Q: A tyrosine on one helix of epoxyqueuosine reductase from Chloroflexota marks the site where a nanobody is modelled to sit. What happens as that binder changes?

The target: MKRAKRGGYLRNVAVALGNSGEPAAVRVLQGALESDPEPLVRGHSAWALGKLGTAESRRALDSALYKEKDPQVLAEIQSAFKIR

The starting nanobody: EVQLLESGGGLVQPGGSLRLSCAASGRTDSIIVMGWFRQAPGKGREFVATINYIADSTYYGDSVKGRFTISRDNSKNTAYLQMNSLRAEDTAVYYCAAIVRITGPLIEAESYNYWGQGTQVTVSS

A model of the two together, with the target as the first chain:
Amino acid sequence: MKRAKRGGYLRNVAVALGNSGEPAAVRVLQGALESDPEPLVRGHSAWALGKLGTAESRRALDSALYKEKDPQVLAEIQSAFKIR
Amino acid sequence: EVQLLESGGGLVQPGGSLRLSCAASGRTDSIIVMGWFRQAPGKGREFVATINYIADSTYYGDSVKGRFTISRDNSKNTAYLQMNSLRAEDTAVYYCAAIVRITGPLIEAESYNYWGQGTQVTVSS
Repeated sequence: MKRAKRGGYLRNVAVALGNSGEPAAVRVLQGALESDPEPLVRGHSAWALGKLGTAESRRALDSALYKEKDPQVLAEIQSAFKIR
Repeated sequence: EVQLLESGGGLVQPGGSLRLSCAASGRTDSIIVMGWFRQAPGKGREFVATINYIADSTYYGDSVKGRFTISRDNSKNTAYLQMNSLRAEDTAVYYCAAIVRITGPLIEAESYNYWGQGTQVTVSS
């Protein structure tokens, strides 16, 4: 079974929560970024946090740099800081 | 092609303070993270503090949080480590380090591309 594209499911989560409350979306995505065992899910979460663009989203991205080991997730976090 | 030079180490009594400096030269515009590590005799390098230039943020090891402050002076390409409430356990050689490309966890020494020579800090009564 194909894995979902990162944009598909994380954009749907970000759009739904963004319309109802950005703090809830940030908390869900931060939890996934910090704790999900799959690098793909952590990377998708980083991308979504970058699109949300709040100060709290950027703090979550920054915090993840200290313990994240997967090179592709690290690349996603760095790219997320550059999303405007 | 980045060079780092630490200064400010010395002998201090418990409870005292020191301020370490790390002067960067060369291609300093490529630096995105500056950090401090320390190594006590017979031990591995321990993460102390990091300043992330992209996020404009700081991060501290648990053993120094609340006592040490990392900062920078962009006009001089210098990072500082203010060390307050020093304890005997803080005795170590302190190393400045820099990242130009993030490829591993920022708490790990292996993630840092450039290193200074180290400066000795000794806390003794």

A: That tyrosine is the target's Tyr66. All structures and effects on binding here are computed predictions, not measurements. Numbering is sequential along each chain, not by antibody convention. Mutations are always in the binder, and the residues they touch are the target's. Each mutant is built on, and compared with, the current lead.

Q: Ala55 in CDR2 rests against Asp62 and Phe81. Does valine in place of Ala55 make a weaker or stronger partner?

A: Weaker, the prediction says. Valine keeps both contacts and reaches Arg58, but its branched side chain may crowd the spot.

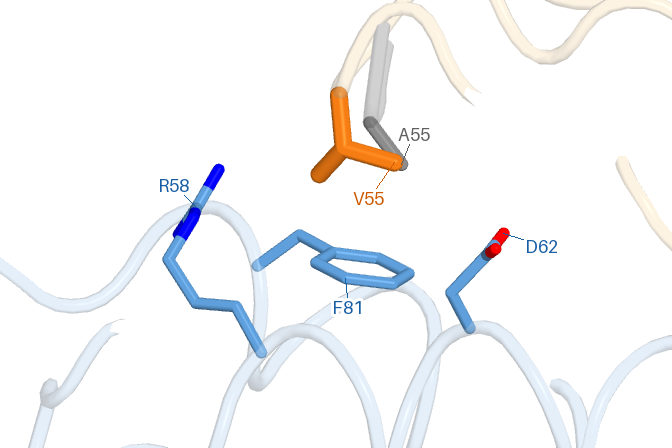
Valine in place of Ala55 near Arg58, Asp62 and Phe81, with the old side chain gray, the new orange and target residues blue. Each close-up shows one of several predicted models, with close polar atoms joined by dashes; the text goes by what most predictions agree on, which may be fewer bonds.

Q: Tyr59 leans on Tyr66, while Leu106 in CDR3 touches Leu65 and Tyr66. What's the binding outcome of tryptophan in place of Tyr59 with tyrosine in place of Leu106?

A: A large predicted reduction. Both newcomers hydrogen-bond to Asp62, but binder positions 50 and 106 lose Tyr66. The bigger rings may disturb that packing, though neither can be blamed individually.

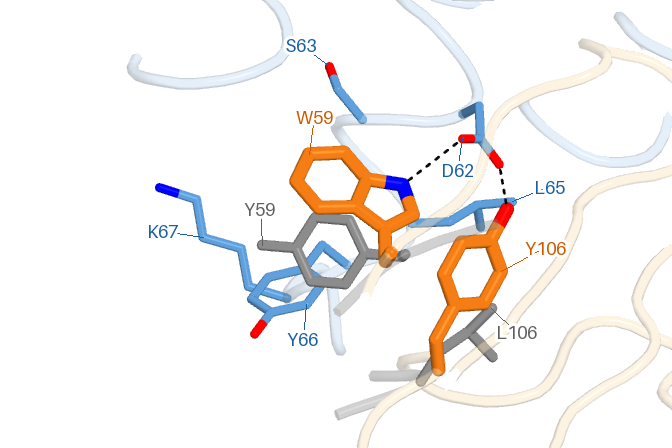
Tryptophan at 59 and tyrosine at 106, near Asp62, Leu65 and Tyr66.

Q: Leu106 also makes a backbone hydrogen bond with Leu65. What would you anticipate from methionine in place of Leu106 alone?

A: A steep decline in predicted binding, with no reliable placement of the binder. Leucine's branched shape probably matters beyond its greasiness.

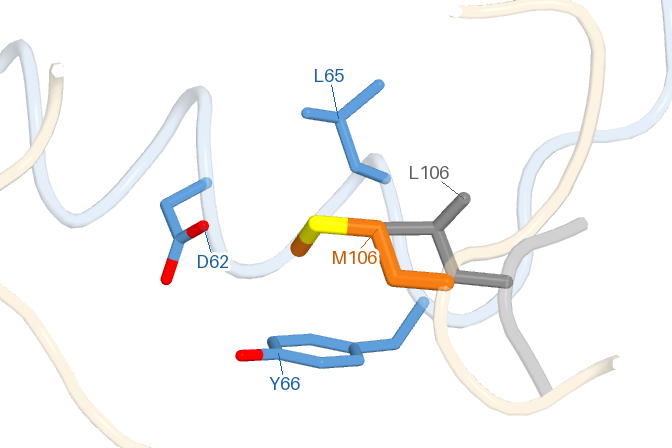
Methionine at 106, near Asp62, Leu65 and Tyr66.

Q: Ile32 in CDR1 grazes Gln78, and Ile102 in CDR3 nestles against Leu65, Leu74 and Gln78. With glutamine in place of Ile32 and threonine in place of Ile102, is the complex more or less stable?

A: Less stable, as modelled. Glutamine still only grazes Gln78. Threonine hydrogen-bonds to it but loses Leu65, and the binder's Asn52 switches from Asp62 to Gln78. Lost hydrophobic packing may contribute, but the mutations aren't separated.

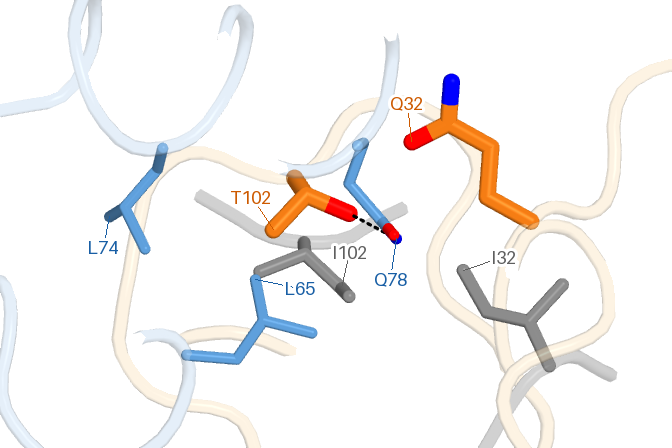
Glutamine at 32 and threonine at 102, near Leu65, Leu74 and Gln78.

Q: Ile54 in CDR2 lies against Phe81. Does leucine in place of Ile54 sacrifice binding strength?

A: No, predicted strength improves, and this becomes the current lead. Leucine keeps Phe81, adds Gln78 and hydrogen-bonds through its backbone to Arg58, while the binder's Thr50 gains a hydrogen bond to Tyr66. Branching farther from the backbone may let the loop settle better.

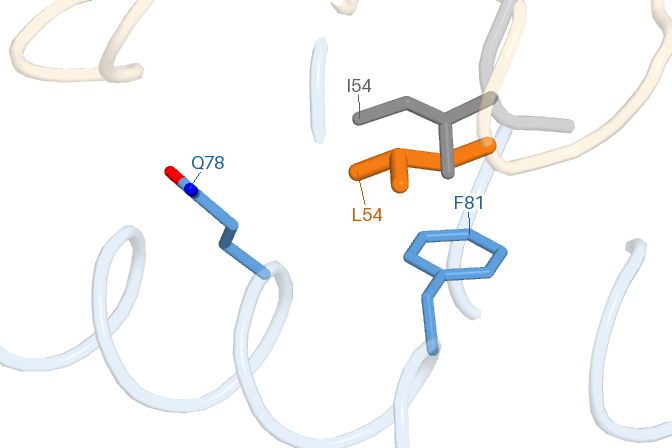
Leucine at 54, near Gln78 and Phe81.

Q: Asn52 in CDR2 hydrogen-bonds to Asp62. Is the mutant with lysine in place of Asn52 a weaker or stronger partner?

A: Far weaker, by prediction, and its position is uncertain. A salt bridge sounds plausible, but lysine is probably too long here.

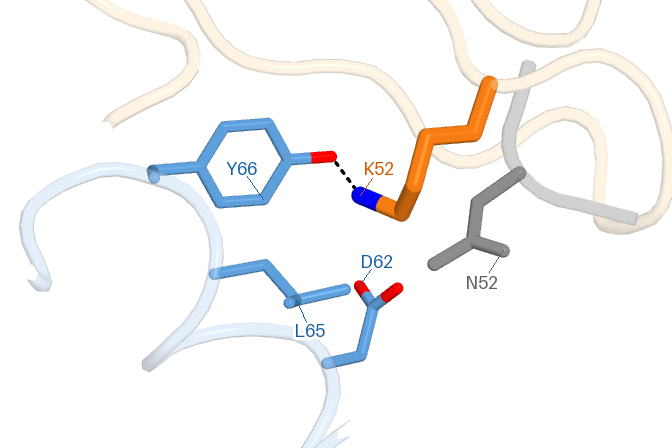
Lysine at 52, near Asp62, Leu65 and Tyr66.

Q: Ala55 still touches Asp62 and Phe81. What comes of valine in place of Ala55, now beside Leu54?

A: A predicted reduction again. Valine adds Arg58 as before, and the binder's Thr50 loses its hydrogen bond to Tyr66. Extra bulk seems unwelcome with either neighbor.

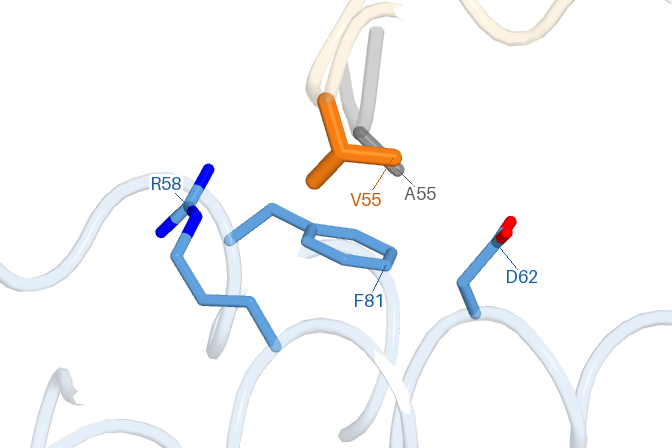
Valine at 55, near Arg58, Asp62 and Phe81.

Q: What would you expect from tryptophan in place of Asn52, the partner of Asp62?

A: A sharp computed decline, without a trustworthy docked arrangement. The double ring likely cannot fit where the small amide sits.

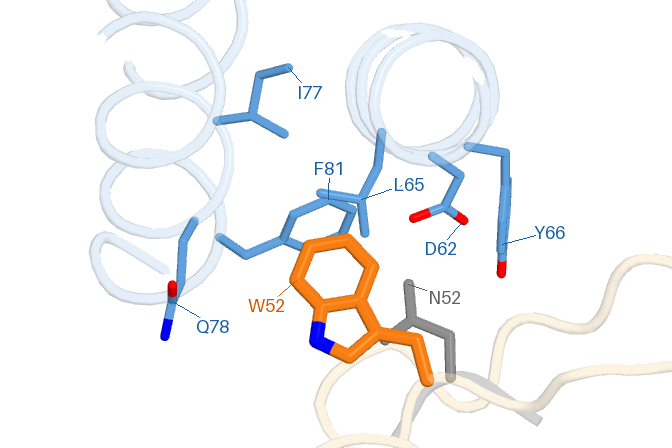
Tryptophan at 52, near Asp62, Leu65, Tyr66 and Phe81.

Q: Leu54 touches Gln78 and Phe81 and bonds to Arg58. Does glutamate in place of Leu54 leave the complex more or less stable?

A: Much less stable, in the model. Glutamate merely brushes Arg58, Gln78 and Lys82, and loses Phe81. Nearby positive charges apparently cannot make up for uncovering that ring.

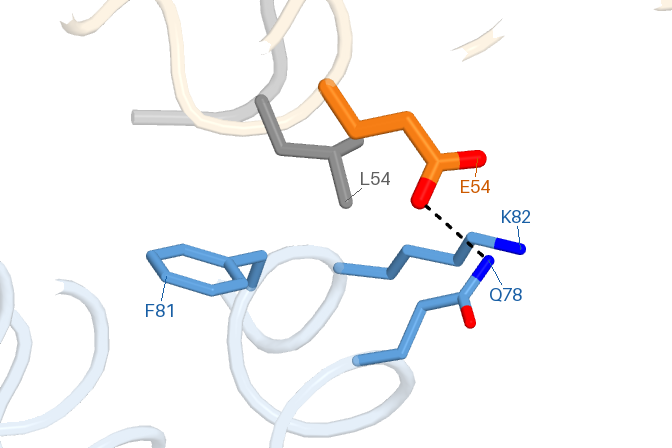
Glutamate at 54, near Gln78, Phe81 and Lys82.

Q: Thr50 in CDR2 touches and hydrogen-bonds to Tyr66. Does glutamine in place of Thr50 cost binding strength?

A: Yes, a great deal is predicted to go, and no dependable binding mode emerges. Glutamine is polar too, but perhaps too long to sit against the ring.

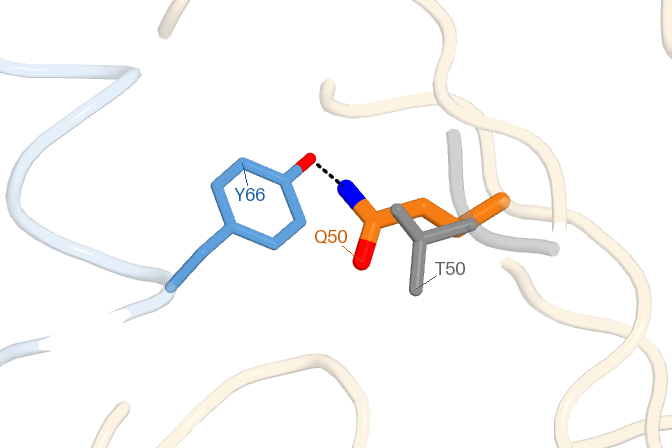
Glutamine at 50, near Tyr66.

Q: Asn52 and Ser57 both hydrogen-bond to Asp62. Do isoleucine in place of Asn52 and arginine in place of Ser57 make a weaker or stronger partner?

A: A far weaker one is predicted, with no convincing placement. Replacing both small hydrogen-bond donors may be the cause, though their shares are unknown.

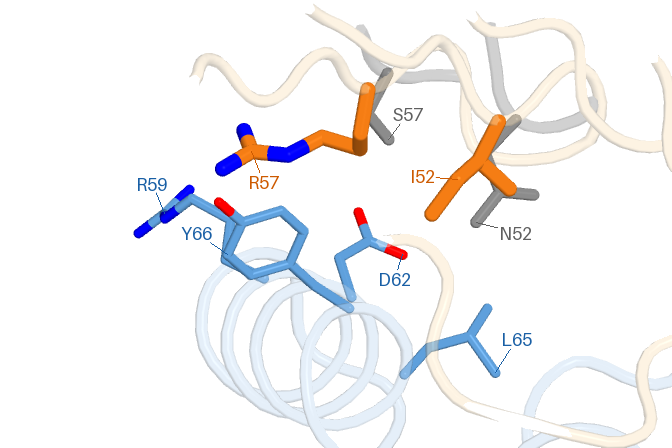
Isoleucine at 52 and arginine at 57, near Arg59, Asp62 and Tyr66.

Q: Ile32 now rests on Gln78, while Val33 has no lasting target contact. What's the outcome of aspartate in place of Ile32 with isoleucine in place of Val33?

A: A predicted improvement, and both carry into the current lead. Asp32 hydrogen-bonds to Gln78 and forms a salt bridge with Lys82. The binder's Val100 gains a backbone hydrogen bond to Gln78, though its Thr50 loses the bond to Tyr66. Charge pairing is the likely reason, but Ile33, still without steady contact, could help indirectly.

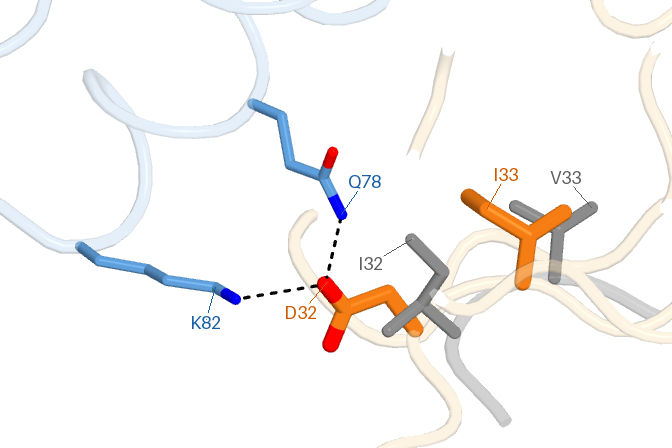
Aspartate at 32 and isoleucine at 33, with Gln78 and Lys82.

Q: What would you anticipate from lysine in place of Ser57, which bonds to Asp62?

A: A severe predicted decline, with the binder's position left in doubt. The target's nearby Arg58 and Arg59 may repel a positive charge.

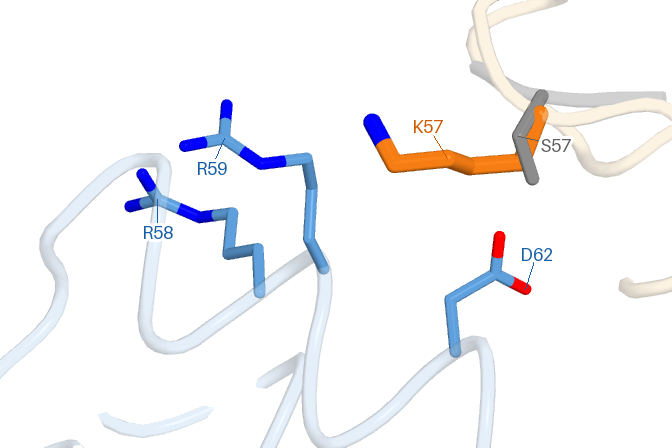
Lysine at 57, laid onto the earlier design's pose, near Arg58, Arg59 and Asp62.

Q: Gly104 in CDR3 just skims Leu74. With serine in place of Gly104, is the complex more or less stable?

A: More stable, as computed, so this becomes the current lead. Serine also only skims Leu74, while the binder's Pro105 gains contact with Tyr66. Serine may steady the loop, but its own contacts don't explain the gain.

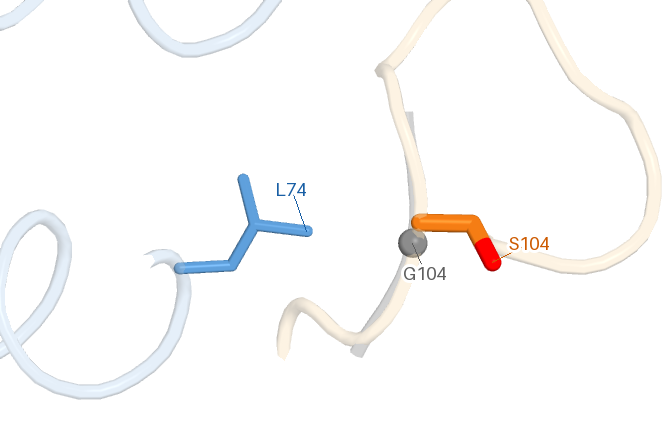
Serine at 104, near Leu74.

Q: Asn52 bonds to Asp62, and Thr103 lightly touches Pro71 and Leu74. Does histidine in place of Asn52 with aspartate in place of Thr103 sacrifice strength?

A: Yes, heavily, by prediction, and no reliable complex appears. That fits the other replacements of Asn52, though a charge beside nonpolar residues could also hurt.

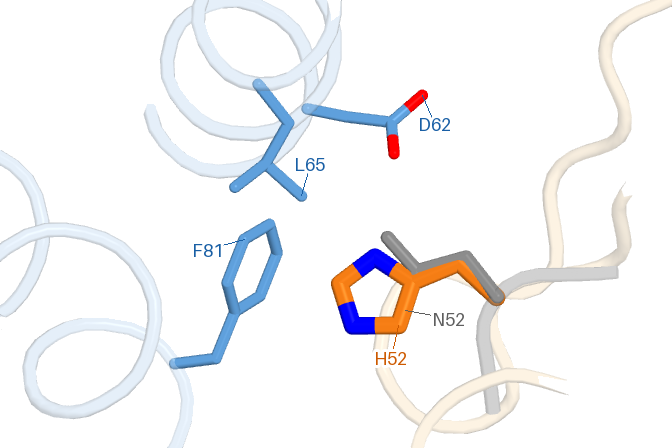
Histidine at 52, near Asp62, Leu65 and Phe81.

Q: Leu54 now touches Phe81 and Lys82, its backbone bonded to Arg58. Does phenylalanine in place of Leu54 give a weaker or stronger partner?

A: Weaker, the model suggests. The same contacts remain, so they don't explain it; a rigid ring may simply fit less well.

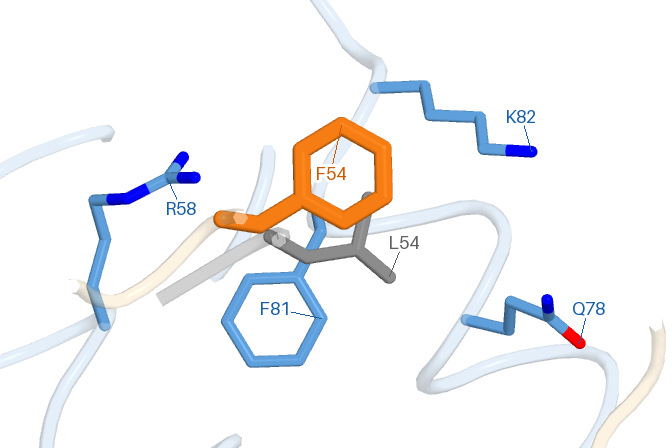
Phenylalanine at 54, near Arg58, Gln78, Phe81 and Lys82.

Q: What's the binding outcome of leucine in place of Ser57, that hydrogen-bond partner of Asp62?

A: No meaningful predicted shift, so the current lead stays. Leucine trades the bond for packing against Arg59 and Asp62. In the binder, Thr50 regains its bond to Tyr66 and Ala55 loses Asp62. Serine's bond thus looks replaceable, suggesting lysine's trouble is charge or length.

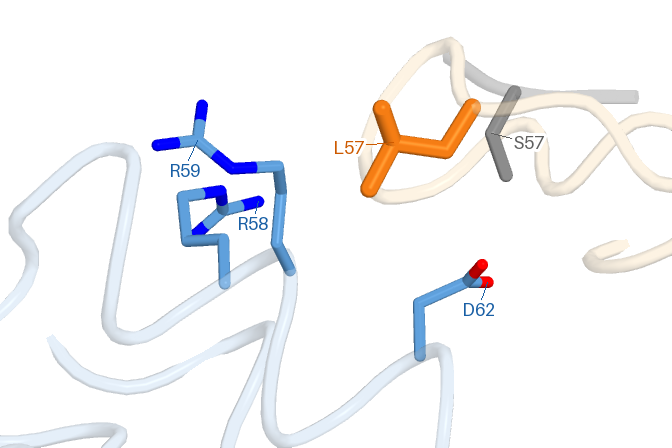
Leucine at 57, near Arg58, Arg59 and Asp62.

Q: Which design comes out best?

A: The one carrying Asp32, Ile33, Leu54 and Ser104. It is predicted to bind far better than the start, with a confidently modelled interface.

Its sequence: EVQLLESGGGLVQPGGSLRLSCAASGRTDSIDIMGWFRQAPGKGREFVATINYLADSTYYGDSVKGRFTISRDNSKNTAYLQMNSLRAEDTAVYYCAAIVRITSPLIEAESYNYWGQGTQVTVSS

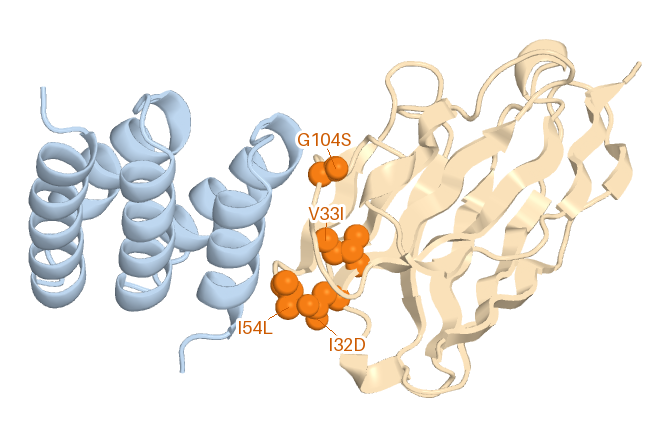
The final complex, target pale blue and binder pale orange, with side chains that differ from the start as orange spheres.

Q: So what does this target want from a binder?

A: The predictions favor Thr50, Tyr59, Pro105 and Leu106 around the target's Tyr66, with Ile102 covering its Leu65, Leu74 and Gln78. Its Asp62 is best met by the short, polar Asn52, and its Phe81 by leucine at 54 beside a small Ala55. Aspartate at 32, seen only together with Ile33, complements the target's Gln78 and Lys82. Serine is preferred to glycine at 104, and 57 accepts serine or leucine.

They disfavor larger side chains at binder positions 50, 52 and 55, glutamate or phenylalanine at 54, positive charge at 57, and even the mild change to methionine at 106. Extra contacts alone don't guarantee a better predicted fit.